A binder for this anti-sigma factor antagonist from Verrucomicrobiota faces a mixed chemical problem: it must cover a largely helical surface rich in leucine while accommodating the charged and polar side chains scattered around it. Every structure and every effect on binding described here comes from computation, with no experiment behind it.

Target sequence: MTLTPTAHLTAPAELCAATARQWRDRLDHEIKAEHEEVCIDLSKTRFIDSSGLGVLLTLNKNLRSRGVSLKLLNPSTAVCQLIELTRLHRVFEIIHD

Starting design, a 79-residue minibinder: SNFPYERSREELRRIAERILRRMGRDPERPRAAIERQLDIIEALDRGEASDEIRRAHVEALAELFGEELREDAAEYFLQ

The predicted pose of the binder on its target:
């Protein structure tokens, strides 16, 4: 068994008020003190509202204070557009592969 | 970590309207806030980052997308 310094989570189809608590709980359980990097796969996420965006911003702040990187992977066109409009692409590290 | 984001003001306006409709809002009600956000985007893209512009950005985001975003946005943009 190989331990990696990367936590990898797949975000739900909707990151919104209705799903935010469950998503926060998953983040809290899956991200460990030994992780040096967190990757959130956004490829299946179709919708983010202000609550969902807030969870990502809070996560980014908390990881940054610990020196842990956060990468958002493969956001859809709609999610990319929200990030562009808010100018948060300067805050988040976005990866397209 | 590049993000392709070169868009015209007109494209950004249409994106804002689409996002607001997805959130269940009539984009005509916050029309002035949309135009303020577009003005702020242009200023930020030119490298203007005065305290006034940063505060206006946080206000516009909270007005457009919800008050719950205000505190987190302020932390990133008003340092």

The binder initially lays helices 1 to 3 against the target's Phe47 and the stretch from Gln81 to Arg87, while helix 4 runs past the target's Leu53, Leu57 and Lys61.

The first candidate is P30L+E75D. Binder Pro30 has no steady target contact, and Glu75 in helix 4 forms a salt bridge with target Lys61. With these mutations, the binder is expected to bind more tightly, and both are carried forward. Asp75 keeps the bridge, Leu30 makes no lasting contact, and binder Met23 gains packing on target Leu82. The shorter acid may hold the bridge with less flexibility, but neither mutation is tested alone.

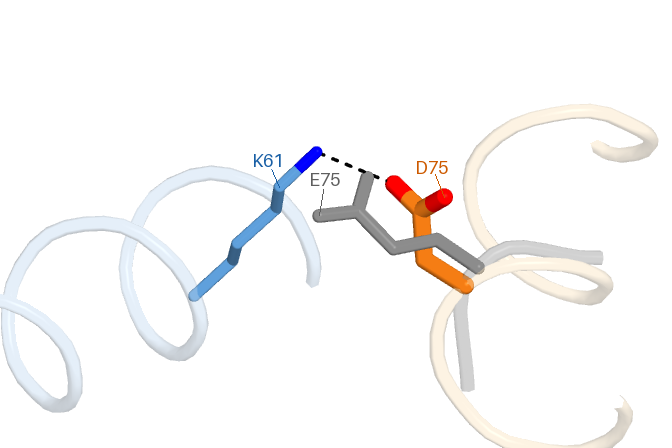
E75D is shown near Lys61, with the old side chain in gray, the new one in orange and target residues in blue. Only one of the repeated predictions is pictured each time, with dashes for its possible hydrogen bonds; the text follows the consensus of the predictions, so the two can differ.

R18E+D72E alters Arg18 in helix 1, which hydrogen-bonds to target Gln81, and Asp72 in helix 4, which lies on target Leu57 and hydrogen-bonds to Thr58. Predicted binding is preserved, and the best design so far stands. Both hydrogen bonds disappear, as does the packing of binder Arg22 on target Phe47, while Glu72 touches target Gly54 and Leu57. The bonds appear dispensable, unless the new packing offsets them.

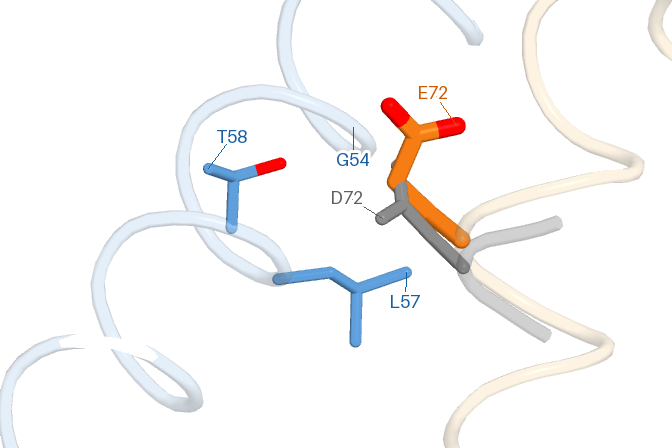
D72E is shown with target Gly54, Leu57 and Thr58.

Y76Q replaces a helix 4 ring that packs on target Leu57, Asn60, Lys61, Arg64 and Val91 and hydrogen-bonds to Asn60 and nearby backbone. This candidate is computed to bind about as strongly as the best design so far and is not adopted. Gln76 retains only the packing on Leu57 and Val91, and binder Leu44 picks up target Arg87. The tyrosine's polar contacts may add little over bonds to water.

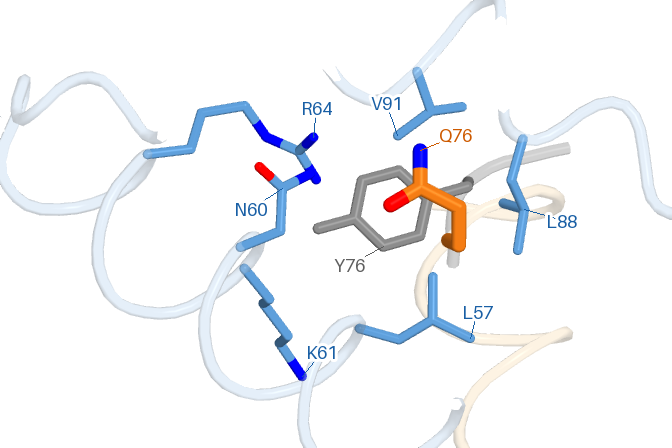
Y76Q is shown with target Leu57, Asn60, Lys61, Arg64, Leu88 and Val91.

Binder Gln37, in helix 2, hydrogen-bonds to the backbone of target Leu85. Q37W is a large predicted loss for binding and is dropped. Trp37 keeps the bond and packs on Leu85, but its neighbors rearrange: binder Ile15 and Ile19 replace Ala16 and Ile41 against that leucine, and His57 loses its bond to the backbone of target Thr86. The bulky indole probably disturbs an already filled space.

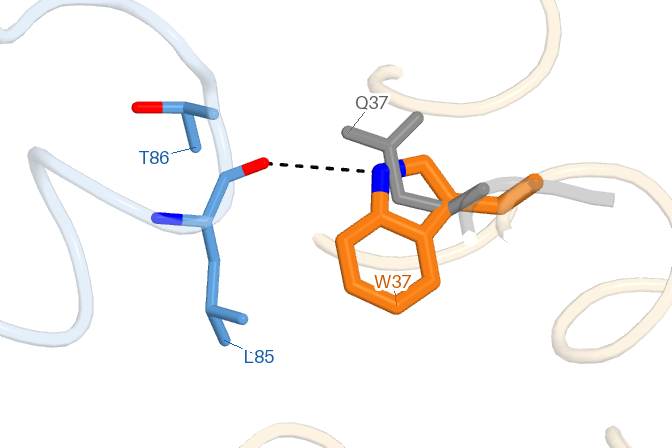
Q37W is shown with target Leu85 and Thr86.

R7K+M23K+F77V changes binder Arg7, paired with target Glu84; Met23, resting on target Phe47, Asp49 and Leu82; and Phe77, resting on target Leu88 and Val91. In short, the prediction is far worse, and the mutations are discarded. Lys7 preserves the salt bridge, whereas Lys23 and Val77 have no steady contact. Exposing two hydrophobic patches is the likely cost, though their shares cannot be separated.

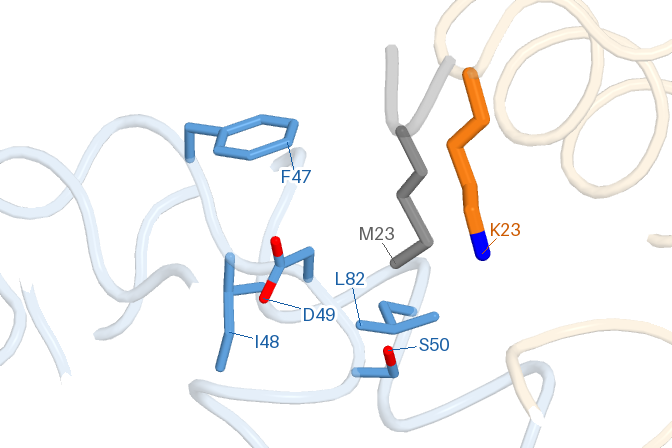
M23K is shown with target Phe47, Ile48, Asp49, Ser50 and Leu82.

Binder Ile19, in helix 1, packs on target Leu82. With I19Q, the binder is expected to bind about as tightly, so isoleucine stays. Gln19 still touches Leu82 and adds a hydrogen bond to the backbone of target Ala78, which may repay the cost of placing an amide there.

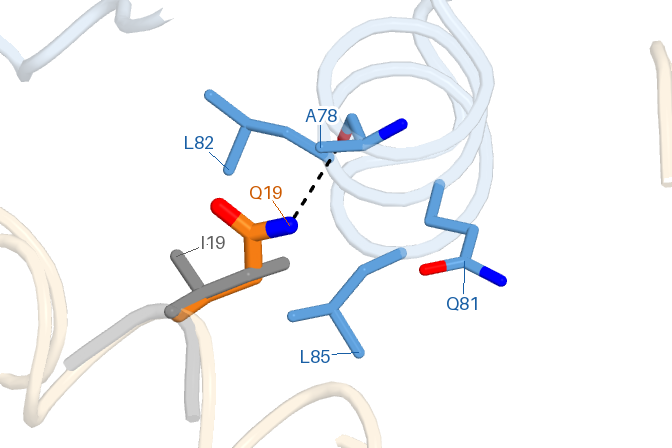
I19Q is shown with target Ala78, Gln81, Leu82 and Leu85.

A16I+R22Y also concerns helix 1, where Ala16 touches target Leu85 and Arg22 packs on target Phe47 and bonds to the Arg46 backbone. Modelled binding is greatly diminished, and the pair is rejected. Tyr22 gains backbone bonds and packing along the target's Arg46 to Ile48 loop, and Ile16 stays on Leu85. However, binder Ile41 leaves Leu85 and His57 leaves target Arg87. Crowding by Ile16 is plausible but not isolated.

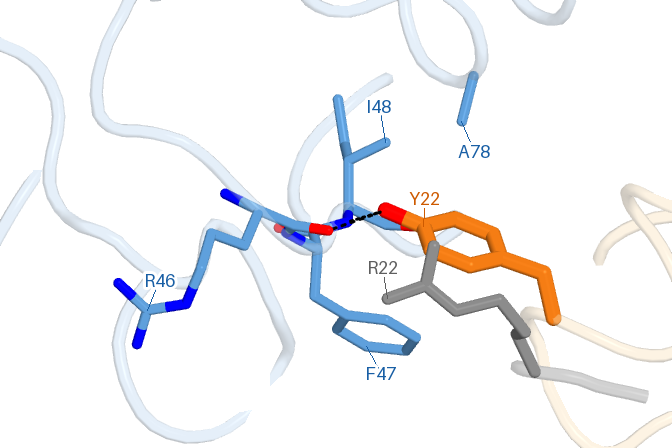
R22Y is shown with target Arg46, Phe47, Ile48 and Ala78.

D72L returns to the binder aspartate that lies on target Leu57 and bonds to Thr58. This candidate is predicted to bind more strongly and becomes the best design so far. Leu72 packs on target Gly54 and Leu57, while binder Leu69 shifts from target Leu53 to Ser50. Glu72 reached the same residues without an evident benefit, so the gain probably comes from covering a nonpolar patch without burying a charge.

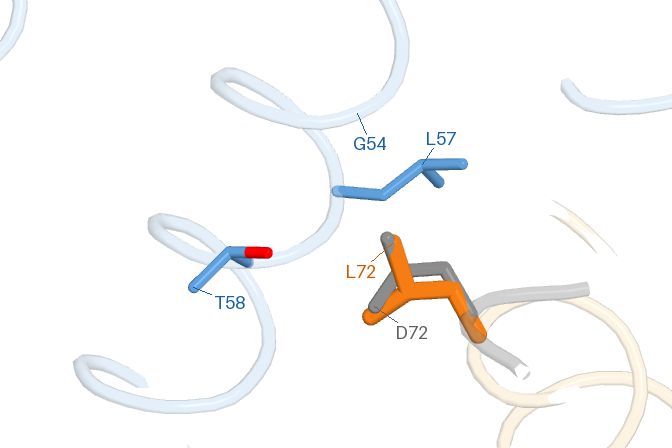
D72L is shown with target Gly54, Leu57 and Thr58.

In P4L+L44P+E68R, the binder residues replaced are Pro4, on target His89; Leu44, on target Arg87; and Glu68, hydrogen-bonded to target Ser50. The combination is a large computed loss and is set aside. No reliable pose emerges, so the new contacts are unknown. Proline may disrupt helix 2 because it cannot donate a backbone hydrogen bond, but the other mutations could contribute.

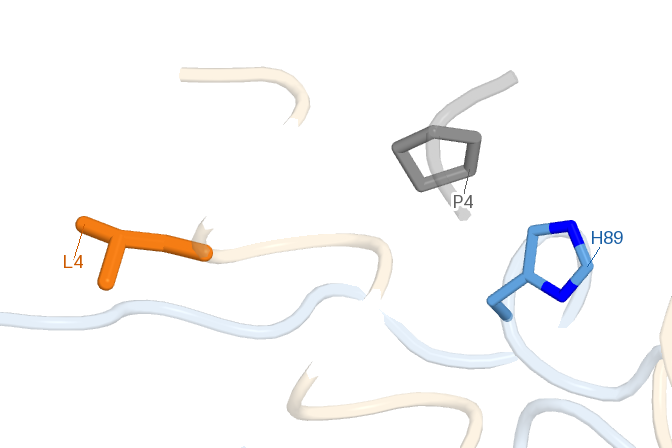
P4L is shown near target His89, with the variant laid onto the earlier design's pose.

I40V shortens a helix 2 residue that has no steady contact with the target. The predicted effect is neutral, and Ile40 remains. Valine makes no lasting contact either, consistent with a position outside the interface.

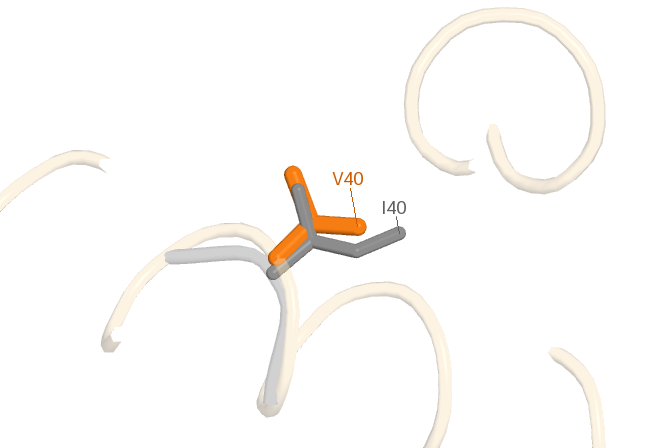
I40V is shown with no target residue close enough to draw.

L12Q+F65Y+L72Y involves binder Leu12, which grazes target Leu85; Phe65, which packs on target Leu82, Leu85 and Thr86; and Leu72, on target Gly54 and Leu57. With these mutations, the binder is expected to bind less tightly, and none is kept. Gln12 bonds to target Arg87 and Tyr72 retains leucine's partners. Tyr65 keeps its backbone bond to target Ser50 but loses its packing, suggesting that a hydroxyl fits this hydrophobic spot poorly.

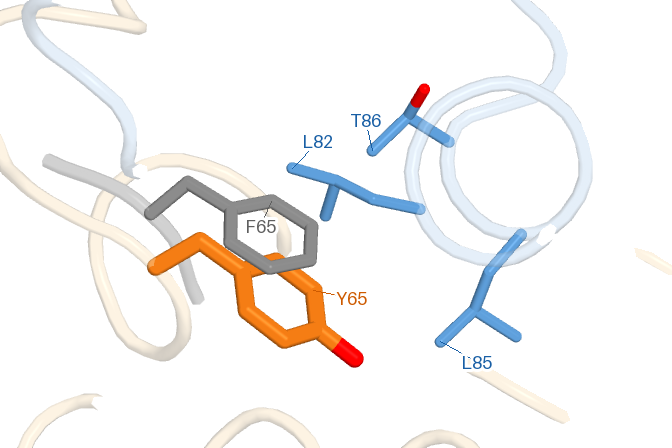
F65Y is shown with target Leu82, Leu85 and Thr86.

Y5E+Q37A+A73F replaces binder Tyr5 and Ala73, neither steadily touching the target at this stage, and Gln37, bonded to the backbone of target Leu85. Predicted binding is enhanced, and all three mutations are carried forward. Phe73 extends helix 4 packing onto target Leu53 and Leu57, and binder Phe3 gains target Cys80, Ile83 and Glu84. Glu5 and Ala37 make no steady contact. The added hydrophobic burial is a likely cause, although no single mutation can be credited.

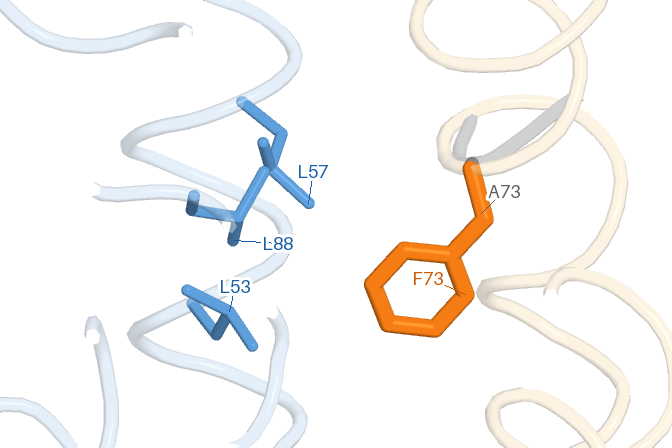
A73F is shown with target Leu53, Leu57 and Leu88.

F3Y+L61H+F73E changes binder Phe3, which lies on target Cys80, Ile83, Glu84, His89 and Ile94; Leu61, on target Thr86; and Phe73, on target Leu53 and Leu57. The candidate is computed to bind far more weakly than the best design so far and is discarded. Tyr3 retains only His89, His61 stays on Thr86, and Glu73 merely brushes target Leu57, Thr86 and Leu88. A carboxylate among leucines is probably costly, though all three mutations add polarity.

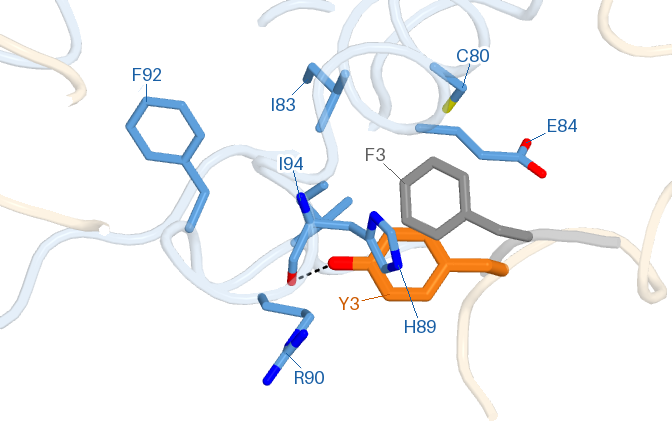
F3Y is shown with target Cys80, Ile83, Glu84, His89, Arg90, Phe92 and Ile94.

F3T alone removes that same ring from the binder's N-terminal loop and from its patch around target Ile83 and His89. The mutation is predicted to be binding-neutral, and Phe3 stays. Thr3 has no steady contact, so the ring's packing appears to contribute little. This points toward positions 61 and 73 as the source of the preceding loss, without excluding a penalty specific to tyrosine.

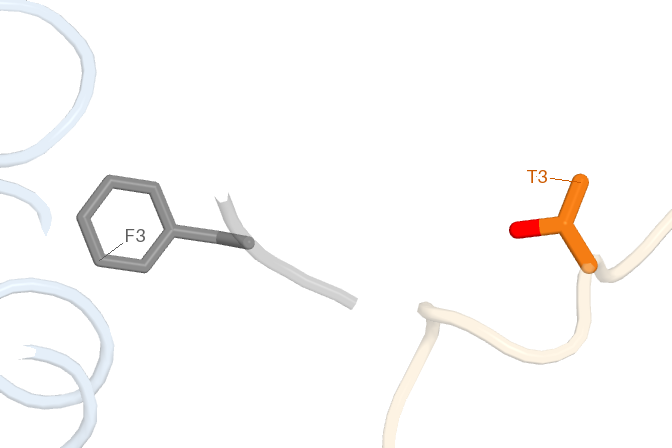
F3T is shown with the old binder laid onto the new pose and no target residue close enough to draw.

L30R+H57F alters binder Leu30, which has no steady target contact, and His57 in helix 3, which packs on target Arg87. The computed result is essentially unchanged, and the pair is not adopted. Arg30 remains free, and Phe57 adds target Thr86, while binder Tyr76 loses packing on target Lys61 and Arg64. These changes may cancel, or each may simply be small.

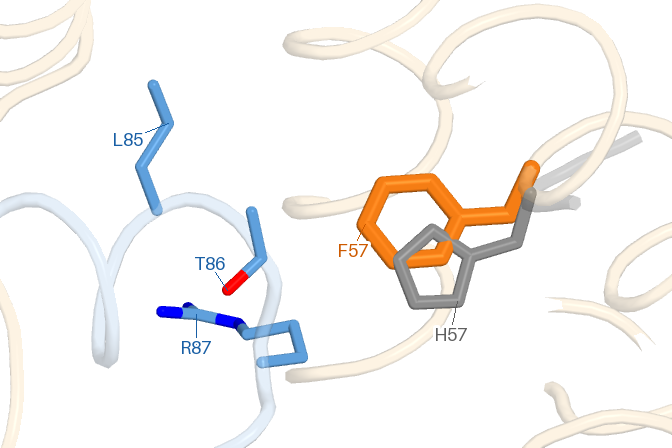
H57F is shown with target Leu85, Thr86 and Arg87.

R18H+M23I+F73Y replaces binder Arg18, bonded to target Gln81; Met23, on target Phe47, Asp49 and Leu82; and Phe73, on target Leu53 and Leu57. With these mutations, the binder is expected to bind far less tightly, and they are rejected. His18 loses the bond, Ile23 misses Leu82, and Tyr73 misses Leu53. Binder Phe65 also loses its backbone bond to target Ser50. Since an earlier candidate tolerates losing Arg18, poorer packing at positions 23 and 73 is the likelier explanation.

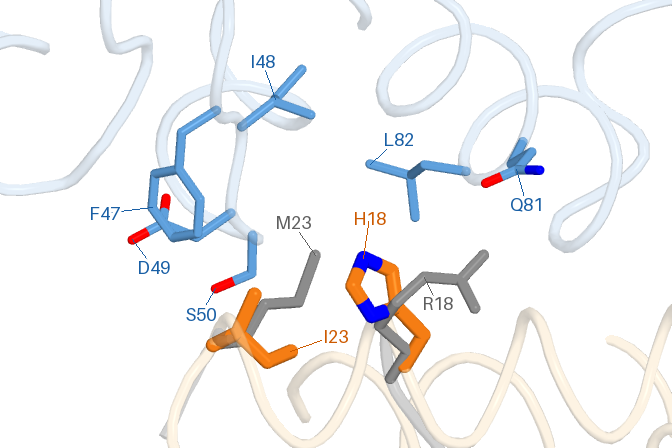
M23I and R18H are shown with target Phe47, Ile48, Asp49, Ser50, Gln81 and Leu82.

The best design overall carries Y5E+P30L+Q37A+D72L+A73F+E75D. Its modelled interface is confident, and its predicted binding is far better than that of the starting design.

Final design: SNFPEERSREELRRIAERILRRMGRDPERLRAAIERALDIIEALDRGEASDEIRRAHVEALAELFGEELRELFADYFLQ

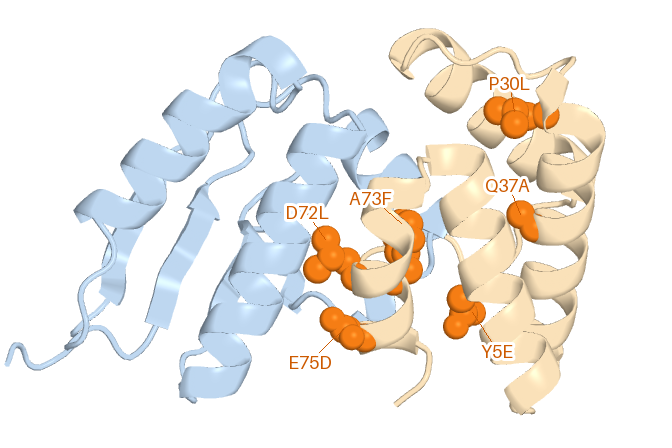
The final complex is shown with the target in pale blue, the binder in pale orange and side chains that differ from the start as orange spheres.

For this target, the predictions favor well-fitted nonpolar side chains over the leucine-rich surface. The clearest case is leucine at binder position 72, against target Gly54 and Leu57. Evidence from combined mutations also supports Phe73 on target Leu53 and Leu57, Phe65 on Leu82, Leu85 and Thr86, Met23 reaching from Phe47 to Leu82, and Phe77 on Leu88 and Val91. The favored design pairs binder Arg7 with target Glu84, Asp45 with Arg87 and Arg90, and Asp75 with Lys61, although no candidate isolates the value of these bridges. Binder positions 3, 19, 30, 40, 57 and 76 accept at least some substitution with little predicted effect.

The predictions argue against bulk at binder position 37, beside target Leu85. Less directly, they disfavor charges or hydroxyls at positions 23, 65 and 73, shorter branched residues at 23 and 77, and proline within helix 2. Extra hydrogen bonds do not reliably improve computed binding, and the favored designs cover the target's hydrophobic patches without crowding the binder side chains already there.